# A nanobody against a tetratricopeptide repeat protein

The target is a tetratricopeptide repeat protein from Gammaproteobacteria, possibly a single domain of the full protein.

Target sequence: MLPEPKLEWTPLSSWVTGSFFNLHFDNGDFETAKDWAQKTLDGRESDIDTGPLINLGMVYFELEDYSQAYKYFDDAYSFGKARAFQERPKKYLKFYLEKKS

The binder is a nanobody (VHH) with this starting sequence: EVQLVESGGGVVQPGGSLRLSCAASGFTFPIEYMYWYRQAAGIERELIASIARDGKAVYVDSVKGRFTISRDNSENTMYLQMNSLRAEDTGLYYCAALTYNTRTKETYLYWGQGTLVTVSS

The site on the target combines a strand, E8 to P11, with a helical surface made of W15, V16, S19, F20, L23, H24, N27, W36 and K39. Loop residues K6, L7, L12 and D29 complete it. Numbering is sequential along each chain and follows no antibody scheme.

All structures and effects here are computed, and none has been confirmed by experiment. Each variant is built on the best design so far, called the reference, and is compared with it.

## CDR3 and CDR2 along the strand and helices

The first change is T107Y in CDR3, where the binder's threonine rests against target L12. The predicted effect is positive, and this variant becomes the reference. The tyrosine keeps the L12 contact and also reaches target K39. Its ring probably covers more of the leucine while lying along the hydrocarbon part of the lysine.

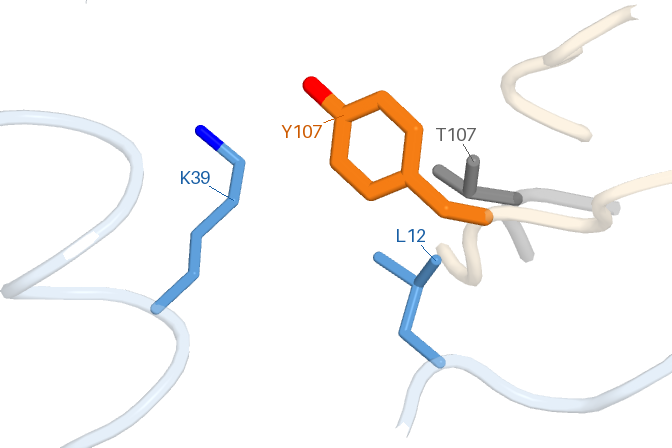
T107Y beside target L12 and K39, with the old side chain in gray, the new one in orange and target residues in blue. In every panel, a dashed line is a polar contact in that particular model; the text follows the consensus of the predictions, so the two can differ.

V58T alters a CDR2 valine that touches target L23 and N27. The predicted effect is neutral, so V58 stays. Threonine keeps both neighbors and adds target H24, while binder Y110 and W111 meet target P5 and W15, respectively. The similar shapes of valine and threonine may explain the tie; extra contacts need not bring an advantage.

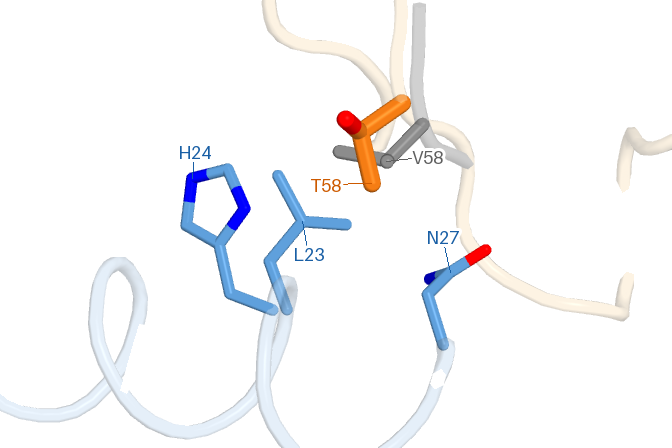
V58T with target L23, H24 and N27.

In CDR3, L109N replaces a leucine that leans on target F20 and forms a backbone-to-backbone hydrogen bond with target T10. Here the predicted effect is positive, and N109 is carried forward. The backbone bond survives, but the side chain leaves F20. Binder Y33 now meets that ring, and framework residues Y37 and R45 reach target W15. A smaller, polar residue may let the surrounding nanobody surface settle against the helix.

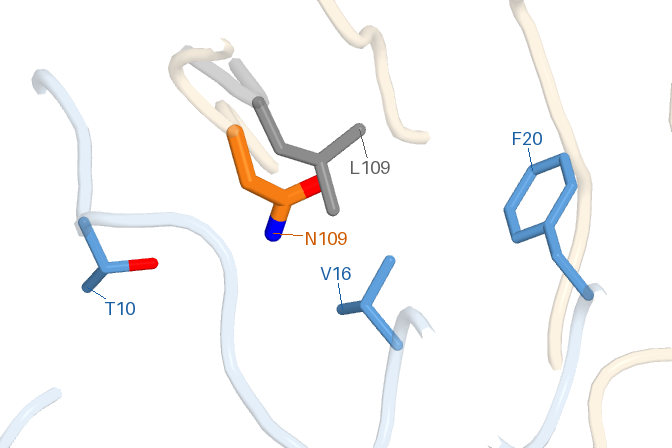
L109N with target T10, V16 and F20.

Y107L exchanges the binder tyrosine lying against target L12 and K39 for an aliphatic residue. With a neutral predicted effect, the reference keeps Y107. Leucine touches target L12 and W36, while binder L98 loses target L12 and binder W111 loses target T10. A sizeable nonpolar side chain apparently serves here even without a ring.

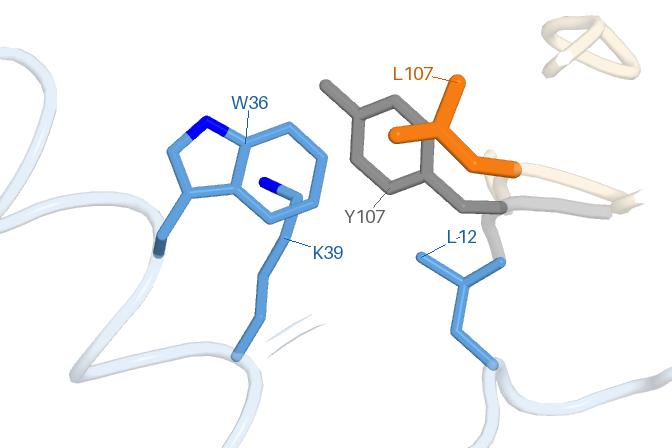
Y107L among target L12, W36 and K39.

The next variant combines Y108L and N109L. In the reference, binder Y108 lies against target W9, and N109 bonds to the backbone of target T10. The predicted effect is negative, and neither change is kept. Both interactions persist, but L109 returns to target F20, binder Y33 and S50 lose that ring, and binder Y37 loses target W15. This partly reverses the earlier rearrangement and casts suspicion on L109, although a contribution from Y108L cannot be excluded.

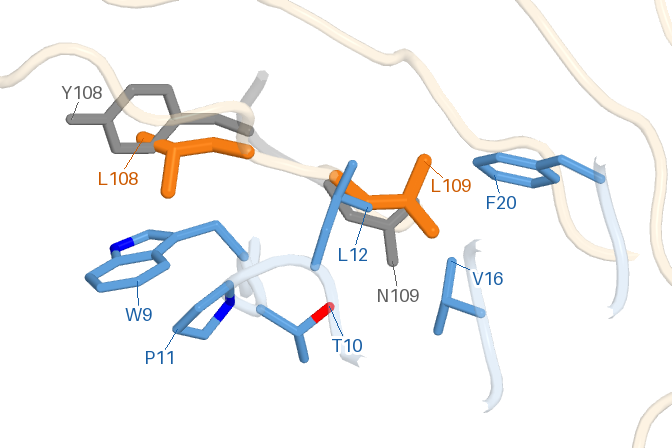
Y108L and N109L with target W9, T10, P11, L12, V16 and F20.

Y59N changes a CDR2 residue whose backbone forms a hydrogen bond with target N27. Its predicted effect is negative, so the tyrosine remains. The asparagine lacks that bond and only grazes target L23, and binder V58 loses target H24. The tyrosine side chain may hold this stretch of backbone in position for bonding.

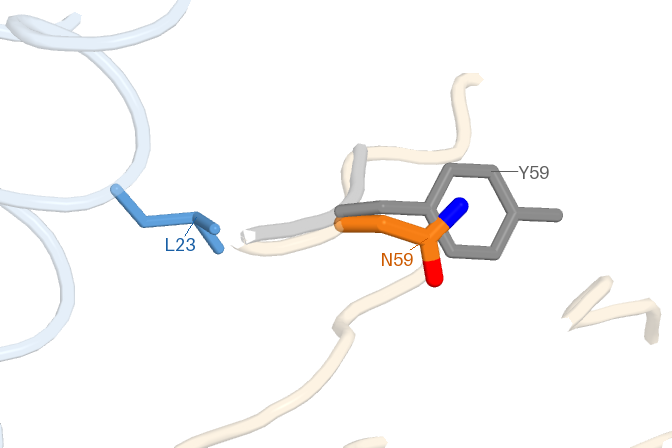
Y59N near target L23.

## Aromatic binder residues facing target W9, L12 and F20

Y110M replaces a CDR3 tyrosine that sits against target W9. The predicted effect is neutral, and the reference stands. Methionine extends along target L7, E8 and W9 as the nanobody shifts, with binder W111 trading target T10 for W15. The flexible chain seems to find a different but equivalent fit.

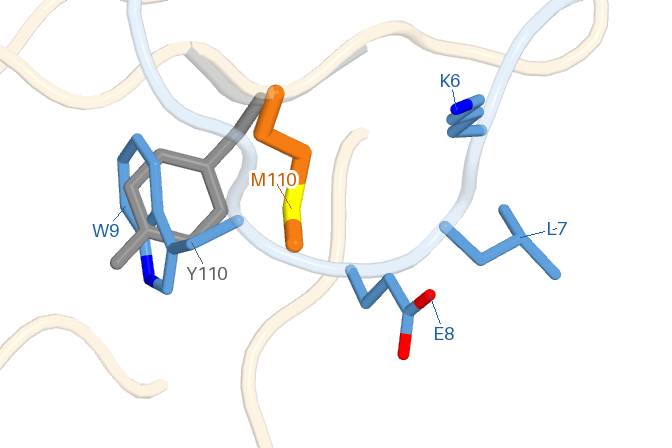
Y110M alongside target K6, L7, E8 and W9.

Y110F removes only the hydroxyl from the same binder ring next to target W9. This too is neutral in the prediction and is not adopted. Phenylalanine touches target L7 instead, suggesting that the contact between this position and W9 is dispensable.

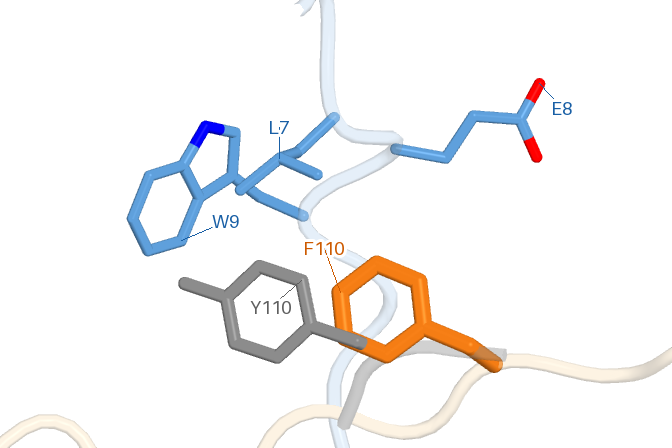
Y110F with target L7, E8 and W9.

Y107F takes the hydroxyl off the binder ring that spans target L12 and K39. The prediction is essentially unchanged, and Y107 stays. Phenylalanine preserves both contacts, so the benefit of tyrosine probably comes from its nonpolar bulk.

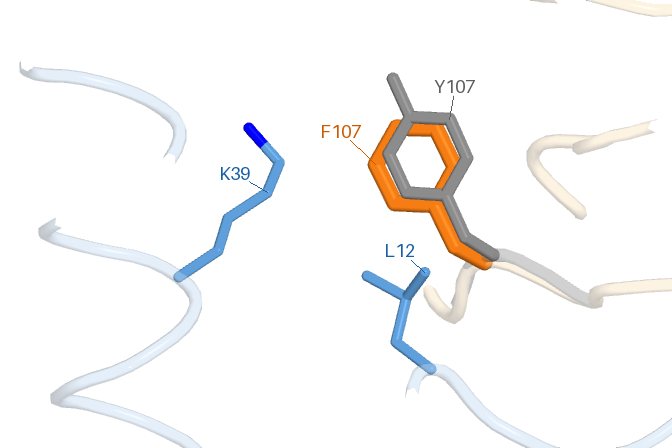
Y107F beside target L12 and K39.

In CDR1, Y35I replaces a tyrosine that rests on target F20. The predicted effect is strongly negative, and the change is discarded. Isoleucine still touches F20. Binder Y107 gains target W36, binder W111 moves from target T10 to W15, and binder L98 loses target L12. These exchanges do not readily explain so large a drop. The tyrosine may supply a shape or polar group that isoleucine cannot.

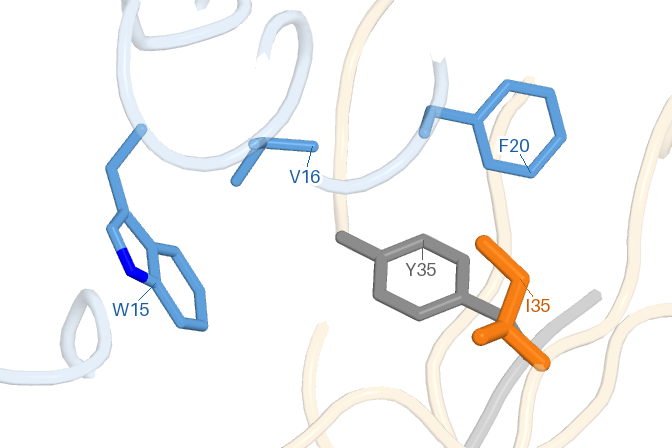
Y35I with target W15, V16 and F20.

Y35F and Y107G come together, altering the binder tyrosine on target F20 and the one on target L12 and K39. The pair has a strongly negative predicted effect, so both tyrosines stay. F35 keeps its contact, G107 makes a backbone-to-backbone hydrogen bond with L12, and binder Y100 reaches K39. However, binder R45, S50 and W111 lose target W15, F20 and T10, respectively. Removing the side chain at 107 is a plausible cost, but the missing hydroxyl at 35 could matter as well.

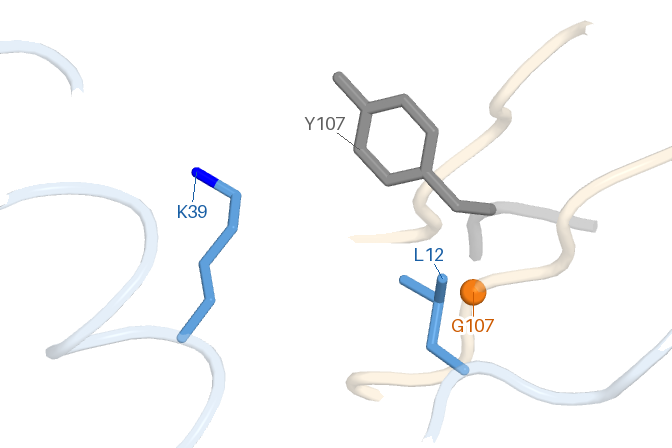
Y107G with target L12 and K39.

Y107R puts arginine in place of the binder ring touching target L12 and K39. The predicted effect is negative, leaving the reference as it is. Arginine reaches both residues but brings its positive charge close to that of K39, so repulsion is a likely cause. Binder V58 also loses target H24, and binder Y110 loses target W9.

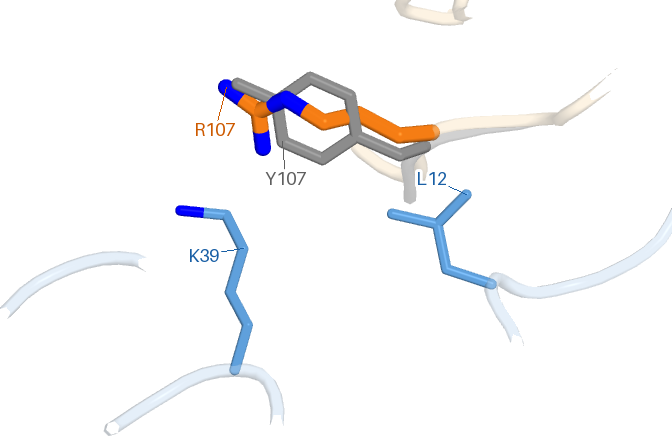
Y107R next to target L12 and K39.

Y107V swaps that same tyrosine, with its contacts to target L12 and K39, for a short, branched residue. Again the predicted effect is negative, and Y107 is retained. Valine still touches L12, but the binder shifts along the target strand: V107 takes over the backbone pairing with target T10, and binder N109 pairs with target E8 instead. Binder L98 and Y110 lose target L12 and W9, respectively. Like the original threonine, valine may be too short to fill the space that leucine or a ring occupies.

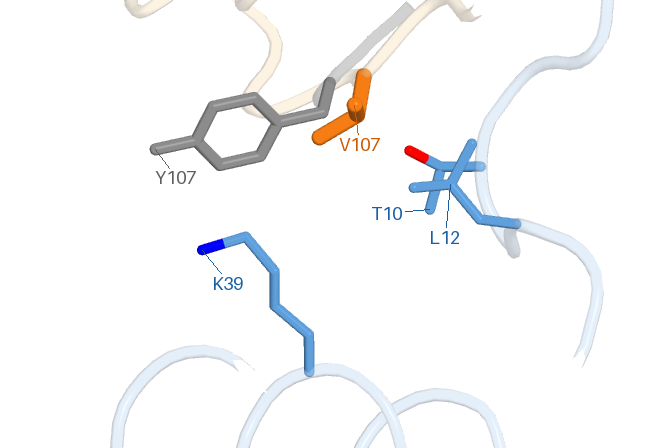
Y107V with target T10, L12 and K39.

Y110G removes a binder side chain lying against target W9 altogether. The predicted effect is neutral, and the change is not kept. Glycine only brushes target E8 and W9, and binder V58 loses target H24, but binder V2 and T99 now contact W9. These neighbors probably compensate for the missing ring.

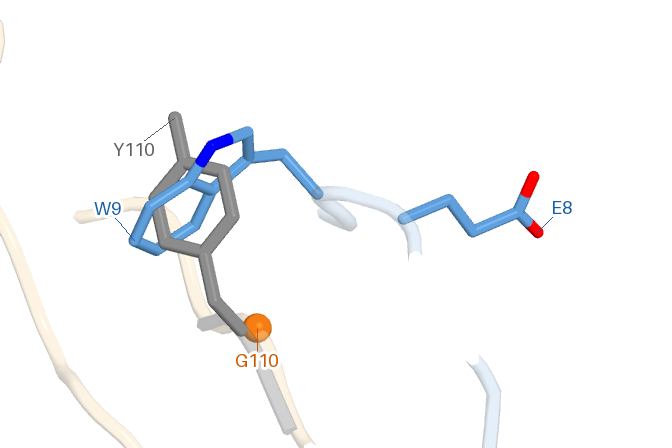
Y110G near target E8 and W9.

S50W introduces tryptophan in CDR2, where the serine touches target F20. The predicted effect is strongly negative, so S50 remains. The nanobody can no longer be placed reliably on the target, which leaves its new contacts unknown. A reasonable inference is that the indole is too large for the space beside F20.

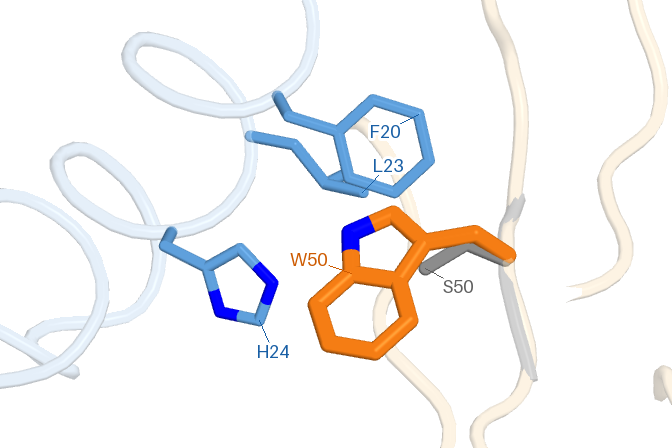
S50W laid onto the reference's pose, with target F20, L23 and H24.

Y35E is paired with Y110A, changing binder tyrosines that contact target F20 and W9, respectively. Their joint predicted effect is strongly negative, and both are dropped. Each new residue keeps its partner, but the nanobody shifts: binder V2, F27 and T99 gather around W9, and binder W111 loses target T10. Since position 110 tolerates even glycine, a charged glutamate against the nonpolar F20 is the likelier problem, though this variant does not isolate it.

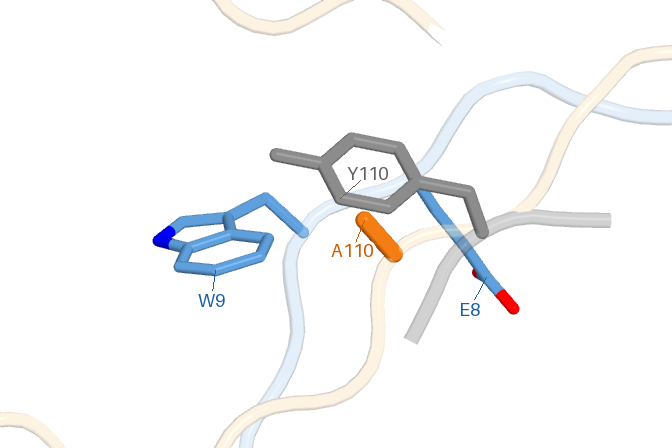
Y110A with target E8 and W9.

## CDR3 at the edge of the target strand

N109Q lengthens the binder residue whose backbone pairs with target T10. The predicted effect is neutral, so N109 stays. Glutamine keeps the pairing, adds hydrogen bonds to target T10 and S13, including the S13 backbone, and touches target T10 through S13 as well as V16. The richer contacts do not explain the tie. Perhaps the cost of ordering and desolvating a longer polar chain offsets them.

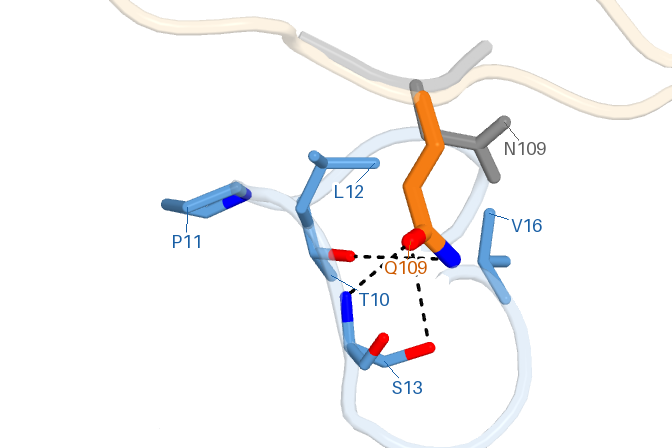
N109Q with target T10, P11, L12, S13 and V16.

T102R and Y108I are made together in CDR3. Binder T102 has no consistent partner on the target, whereas Y108 lies against target W9. The predicted effect is positive, and both changes enter the reference. R102 likewise finds no lasting contact, and I108 stays against W9. Binder W111 now forms a hydrogen bond with target T10 instead of simply resting on it, and it contacts target W15 and V16. Isoleucine favors strand conformations and may help seat this segment, but an indirect effect of the arginine is also possible.

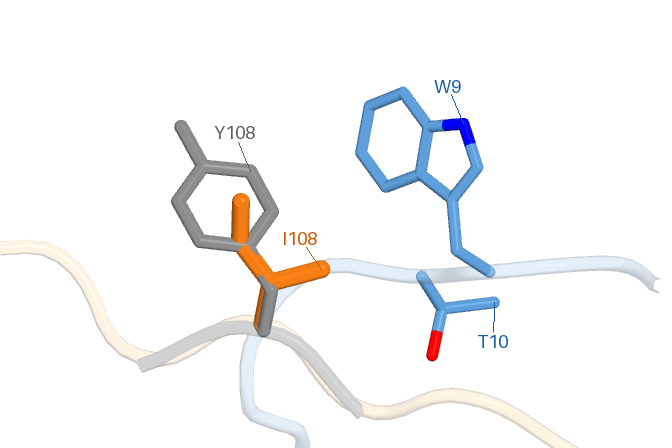
Y108I with target W9 and T10.

## The whole interface

The best design carries T102R, T107Y, Y108I and L109N. It is predicted to be far better than the starting nanobody, with moderate confidence in the modelled interface.

Final sequence: EVQLVESGGGVVQPGGSLRLSCAASGFTFPIEYMYWYRQAAGIERELIASIARDGKAVYVDSVKGRFTISRDNSENTMYLQMNSLRAEDTGLYYCAALTYNRRTKEYINYWGQGTLVTVSS

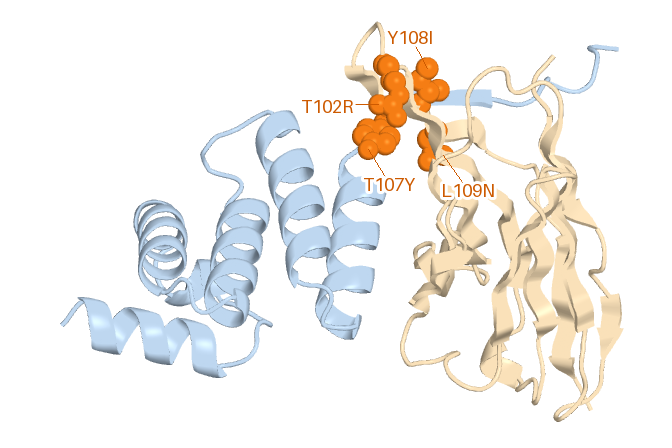
The final complex, with the target in pale blue, the binder in pale orange and side chains that differ from the start as orange spheres.

Along the target strand, the predictions favor backbone pairing, with binder N109 bonded to target T10 and binder W111 to target E8. Binder position 107 does best with a large, uncharged side chain over target L12: tyrosine, phenylalanine or leucine. Position 109 favors asparagine or glutamine over leucine. Isoleucine at 108, against target W9, is supported only together with R102, while position 110 tolerates very different residues.

On the helices, the favored design surrounds target F20 with binder Y33, Y35, L47 and the small S50, and covers target W15 with binder Y37, R45 and W111. Binder Y59 is worth keeping for its backbone bond to target N27, and either valine or threonine suits position 58. Binder K56 forms a salt bridge with target D29 and binder K64 bonds to target N27, though neither is varied.

The predictions argue most strongly against replacing binder Y35 or putting tryptophan's bulk at position 50. They also disfavor asparagine at 59, and a short or positively charged side chain at 107, beside target L12 and K39.